# Mutating a minibinder against a Pseudoalteromonas polyketide cyclase family protein

The target was a Pseudoalteromonas protein of the polyketide cyclase / dehydrase and lipid transport family.

Target sequence: MQISESIDIKSSKMRVWSVITDIENASTWLSNIISIEIIDSPDNGINGLKWKEVRNFCGKEASEVMWITDSIENEHYRVRAESHGAVYLSQLSLAESDGTTTLTMSFRAEPQTFLAKLLSKIMTRFVLNSMIKEIQKDLTDIKEYVESASG

Starting binder: SAEEEFEEVIEEFEKKMAVMAAELEKAIDEGKVGNAMKTYILFQNKLYDILEKKLKKLAEKLKKQ

However believable, all structures and binding effects here were computed rather than measured.

## 1. G34S

The binder's loop residue G34 lightly brushed target L30, R55, E134 and D138. Binding-wise, the G34S mutant was predicted to be severely impaired. It had no reliable bound structure, perhaps because the loop needed glycine's small size or backbone flexibility.

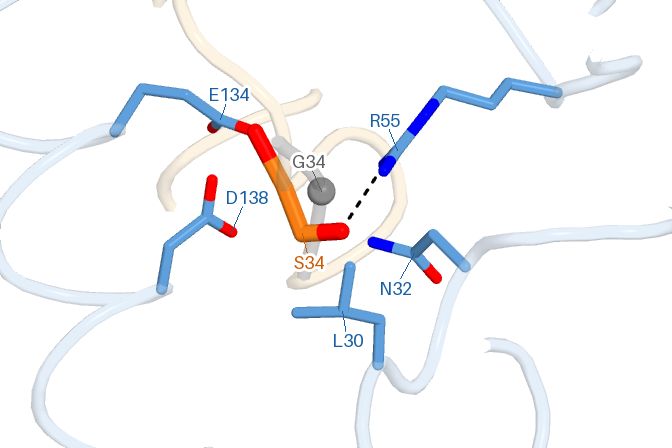
G34S near target L30, R55, E134 and D138, with the old residue gray, the new one orange and the target's residues blue. Throughout, dashed lines are the polar contacts of just the one model drawn; some don't hold up in repeat predictions, and the text doesn't count them.

## 2. L42M + F43R

On the binder's second helix, L42 lay against target R55, F57, A62 and E64, and F43 against target F57, M123 and V127. The mutant's predicted engagement faded sharply. No convincing complex emerged. Arginine's charge probably suited those nonpolar neighbors poorly, though L42M may have contributed.

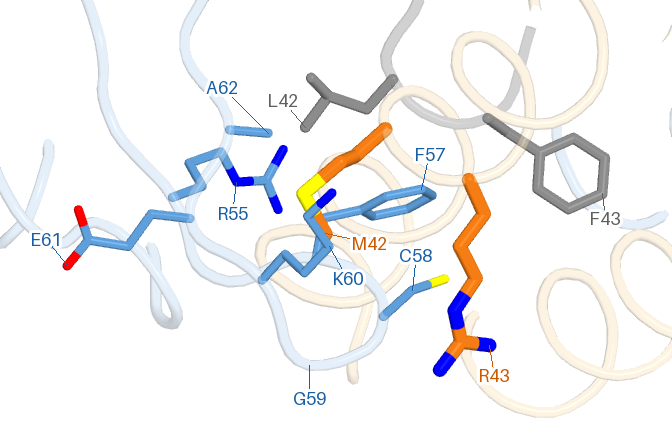
L42M + F43R laid onto the earlier pose, near target R55, F57 and A62.

## 3. F13H + G34P

F13, on the binder's first helix, touched target L119 and I122, while G34 grazed the patch around target R55. This pair was modelled as far looser than the current lead, with no trustworthy placement. Since serine alone had disrupted position 34, rigid proline was the likelier cause.

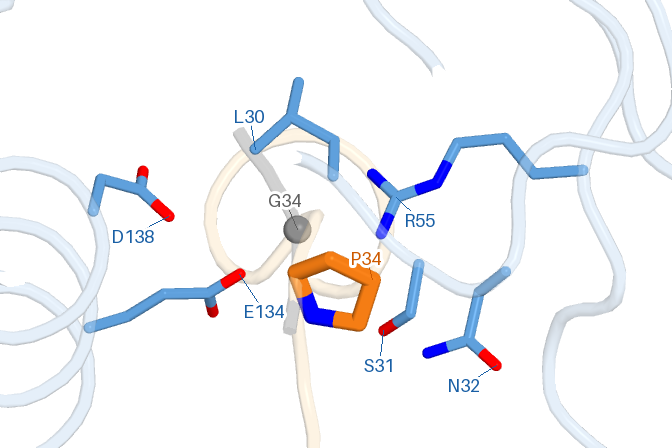
G34P laid onto the earlier pose, near target L30, R55, E134 and D138.

## 4. E25D + V33Y

The binder's E25 formed a salt bridge with target K133, and its loop residue V33 made a backbone hydrogen bond to target N32. The mutant was predicted to outperform the current lead, and replaced it.

The shorter D25 kept the bridge and added a hydrogen bond to target S130. Y33 rested against target F57 and hydrogen-bonded to the target's C58 backbone. Either addition could have outweighed small packing losses elsewhere.

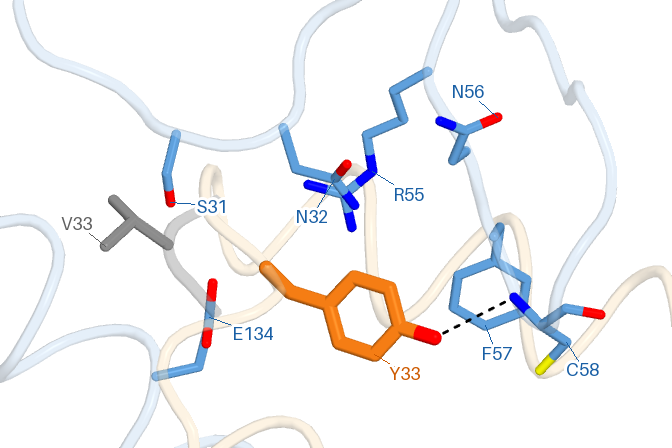
V33Y near target N32, R55, F57 and C58.

## 5. F6Y

F6, early in the binder's first helix, only skimmed target L118. Predicted binding with F6Y held, and the current lead stayed. Tyrosine made the same glancing contact, its hydroxyl apparently finding no partner.

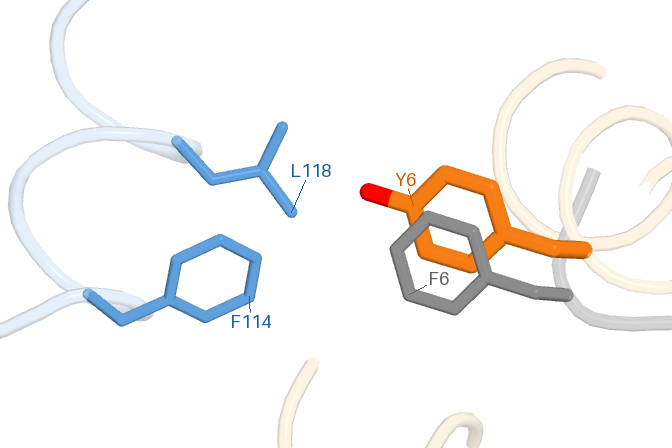
F6Y near target F114 and L118.

## 6. A21S + N35H + F43W

The binder's A21 brushed target F126 and V127, N35 hydrogen-bonded to target E53 and D138, and F43 touched target F57, M123 and V127. Binding-wise, the mutant was computed to be about unchanged, so it was not kept.

S21 settled against target F126, and H35 retained both hydrogen bonds while adding contact with target L30 and M66. W43 kept only target F57. Gains and losses may have cancelled.

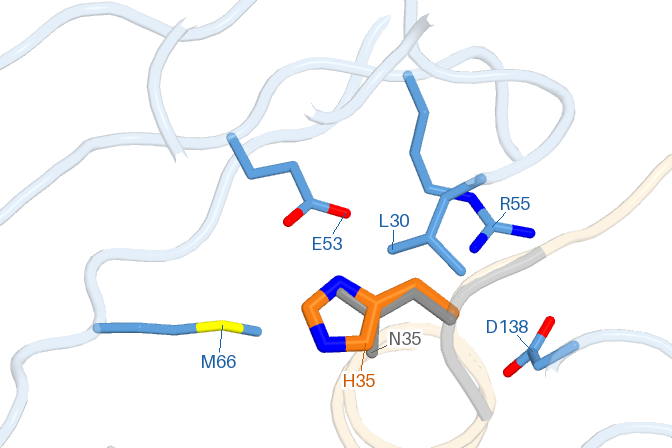
N35H near target L30, E53, M66 and D138.

## 7. D25Y + K38Y + I41E

The binder's D25 engaged target S130 and K133. On its second helix, K38 formed a salt bridge with target E53, and I41 lay against target E64 and Y88. Predicted engagement fell steeply.

Both tyrosines made contacts, but neither could preserve a salt bridge. E41 hydrogen-bonded to target S83 yet sat close to target E64, where like charges probably repelled. No single mutation could be blamed.

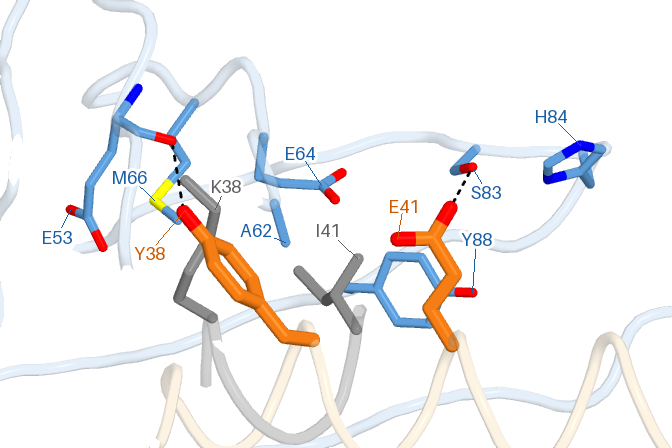
K38Y + I41E near target E53, E64, S83 and Y88.

## 8. Q44W

Q44, midway along the binder's second helix, hydrogen-bonded to target Y88 and touched target L119. Q44W came out as probably tighter in the prediction and became the current lead.

Tryptophan nestled among target A86, Y88, A116, L119, S120 and M123, hydrogen-bonding to both Y88 and the target's H84 backbone. Its broad ring likely filled a mostly nonpolar pocket that glutamine had left partly empty, while still offering a polar NH.

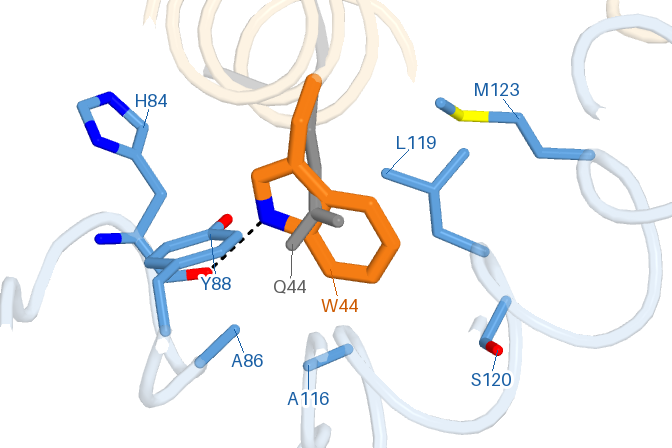
Q44W among target H84, A86, Y88, A116, L119, S120 and M123.

## 9. L24Q + Y48I

The binder's L24, on the first helix, touched target F57, while Y48, on the second, covered target H84, L115, A116 and L119. The mutant was predicted to underperform the current lead by a wide margin.

Q24 made only faint contacts, I48 retained just target H84, and the binder's D25 lost target S130. Reduced nonpolar burial at both mutated sites was a plausible cause.

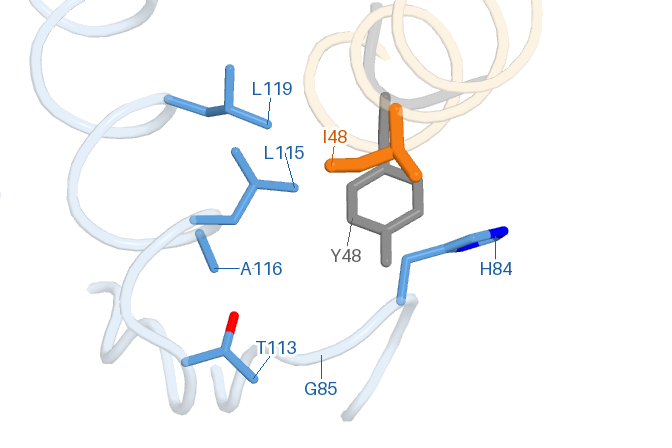
Y48I near target H84, L115, A116 and L119.

## 10. L24I + K38Y + L42F

The binder's L24 touched target F57, K38 paired with target E53, and L42 contacted target R55, F57, A62 and E64. Modelled binding worsened greatly.

I24 traded target F57 for S130, and F42 lost target R55 and E64. Y38 spread over more surface but gave up the salt bridge. Two new rings a helical turn apart may have crowded this region.

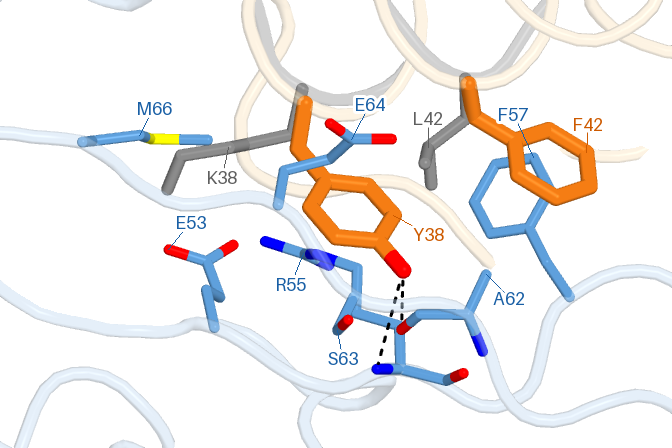
K38Y + L42F near target E53, R55, F57, A62 and E64.

## 11. M20N + K38L + L47Q

The binder's M20 had no lasting target contact, K38 touched target M66 and bridged to target E53, and L47 lay against target L119 and M123. Binding-wise, the mutant was predicted to be improved, and it became the current lead.

N20 remained unengaged, and Q47 kept only target L119. L38 fitted against target E53, R55, E64 and M66, while the neighboring binder residue M37 gained target M66 and R80. Compact nonpolar packing may explain the gain, though no mutation was isolated. The salt bridge at 38 seemed dispensable, so its loss alone probably did not account for the K38Y mutants.

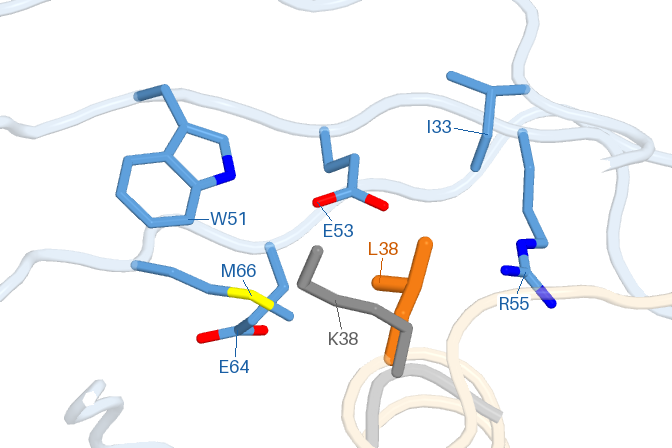
K38L near target E53, R55, E64 and M66.

## 12. D25Q + T39N + E52V

The binder's D25 held target S130 and K133. On its second helix, T39 hydrogen-bonded to target R55 and E52 touched target L115. Predicted engagement dropped markedly.

None of the replacements kept a stable contact, and the binder's I28 and D29 also lost target K133. Removing the charge at 25 may have loosened that whole end of the first helix.

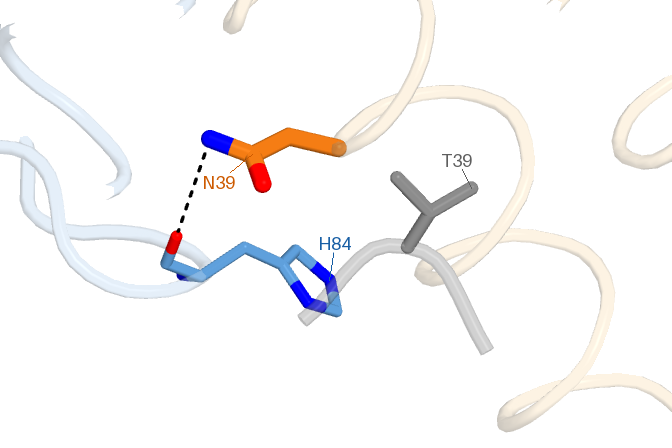
T39N near target H84, with the old binder laid onto the new pose.

## 13. Y33D + Y48V

The binder's Y33 rested against target R55 and F57, and Y48 against target H84, L115, A116 and L119. This mutant was computed to be much looser than the current lead. No dependable complex was found, possibly because two broad aromatic contacts were removed together.

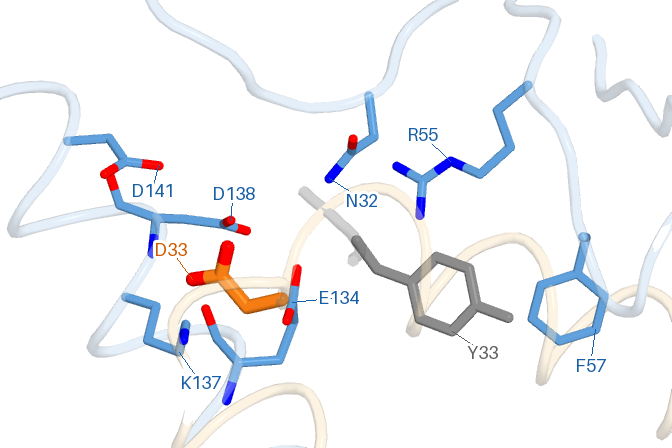
Y33D laid onto the earlier pose, near target R55, F57, E134 and D138.

## 14. I28V + D29S

Late in the binder's first helix, I28 touched target S130, K133 and E134, and D29 formed a salt bridge with K133. The mutant roughly matched the current lead in predicted binding and was set aside.

V28 lost only target S130, and S29 still hydrogen-bonded to target K133. The binder's D25 probably supplied enough charge pairing.

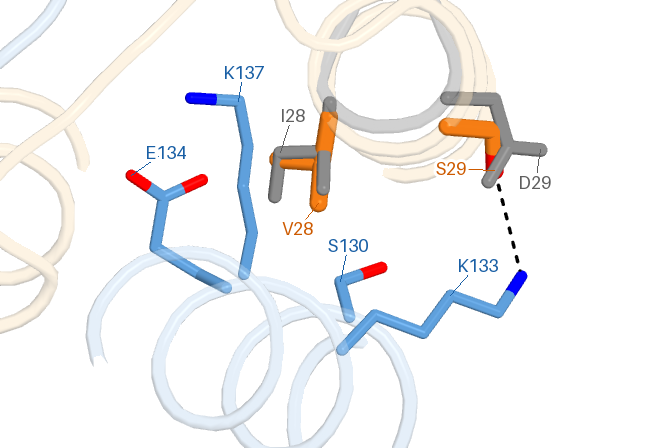
I28V + D29S near target S130, K133, E134 and K137.

## 15. E5A

E5, near the binder's N terminus, made no persistent target contact. Predicted binding with E5A held steady, leaving the current lead in place. Alanine was equally unengaged, as expected away from the interface.

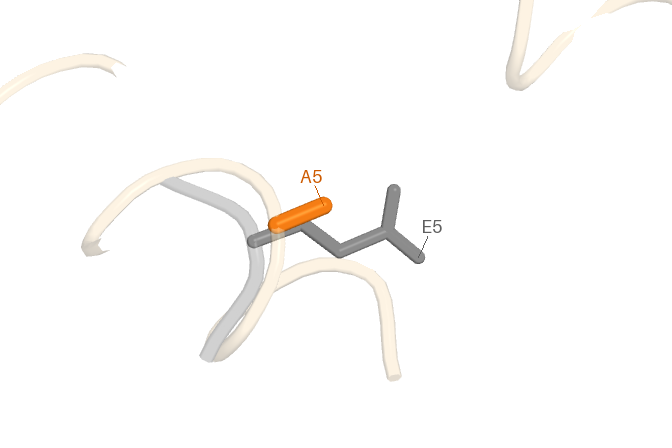
E5A, with no target residue close enough to be drawn.

## 16. D25E + T39S + N45H

The binder's D25 engaged target S130 and K133, T39 hydrogen-bonded to target R55, and N45 to target S83 and H84. Binding-wise, the mutant was predicted to be heavily impaired, with no credible bound arrangement.

Glutamate at 25 had been tolerated in the starting binder, which pointed toward the other mutations. Histidine may have been too bulky for asparagine's polar site.

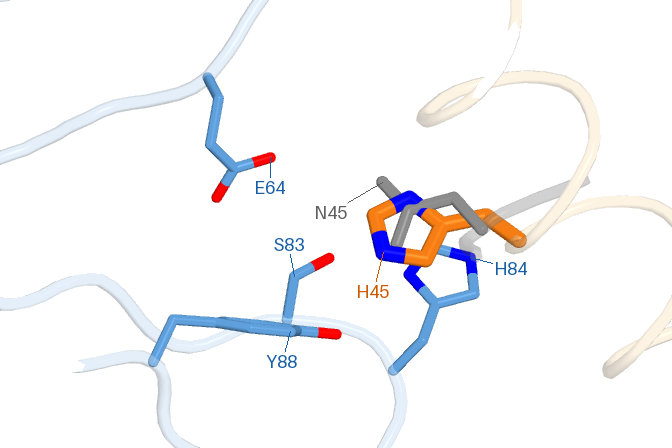
N45H laid onto the earlier pose, near target E64, S83, H84 and Y88.

## 17. D29W + N35D + Y40W

The binder's D29 paired with target K133, and N35 hydrogen-bonded to target E53 and D138. Y40, on the second helix, sat among target M1, Y88, F107, A109, M123 and M131. Predicted engagement remained about level, and the current lead stayed.

W29 lost contact, and D35 placed its charge near the acidic target E53 and D138. W40 kept tyrosine's neighbors and added target V127, perhaps offsetting those costs.

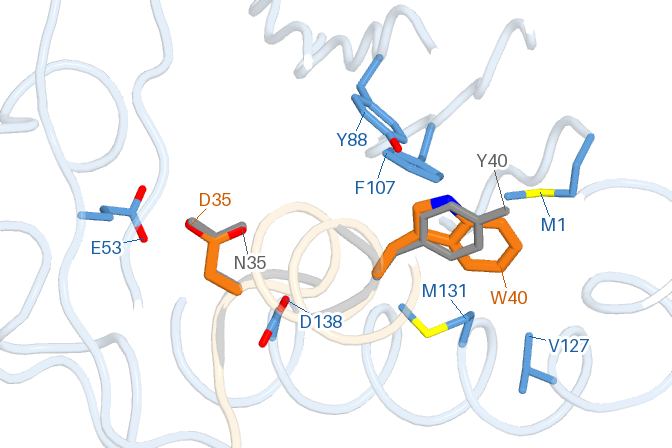
Y40W + N35D near target M1, E53, Y88, F107, V127 and D138.

## What this target wants from a binder

The best design was mutant 11, carrying M20N + E25D + V33Y + K38L + Q44W + L47Q. It was predicted to bind far better than the starting binder.

Final binder: SAEEEFEEVIEEFEKKMAVNAAELDKAIDEGKYGNAMLTYILFWNKQYDILEKKLKKLAEKLKKQ

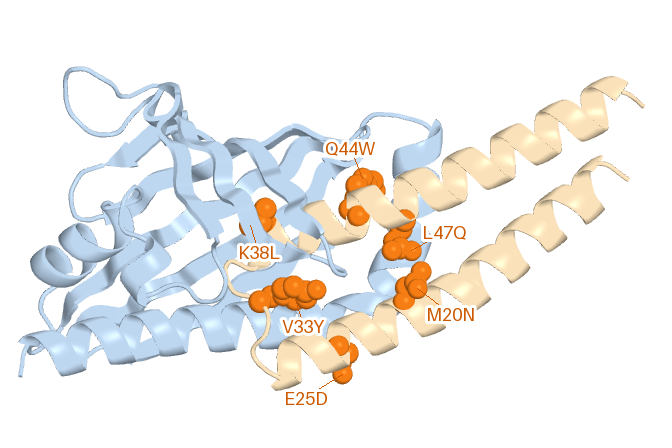
The final complex, with the target pale blue, the binder pale orange and side chains that differ from the start as orange spheres.

The predictions favored large nonpolar side chains along the binder's second helix. Tryptophan at 44, beside target Y88, L119 and M123, was the only gain traced to a single mutation. Aromatics at binder positions 40, 43 and 48 and aliphatic residues at 37, 38, 41 and 42 completed this core. The binder's F13 and M17 covered target I122, while its L24 and Y33 flanked target F57.

Around the core, the predictions favored glycine at binder position 34, aspartate at 25 facing target S130 and K133, and the small hydrogen-bonding T39 and N45. Binder positions 5, 6, 28 and 29 tolerated the changes tried.

The clearest thing to avoid was replacing the binder's G34. Charge at 41 or 43, tyrosine at 38, smaller residues at 48 and loss of the acid at 25 also accompanied large predicted losses, though always alongside other mutations.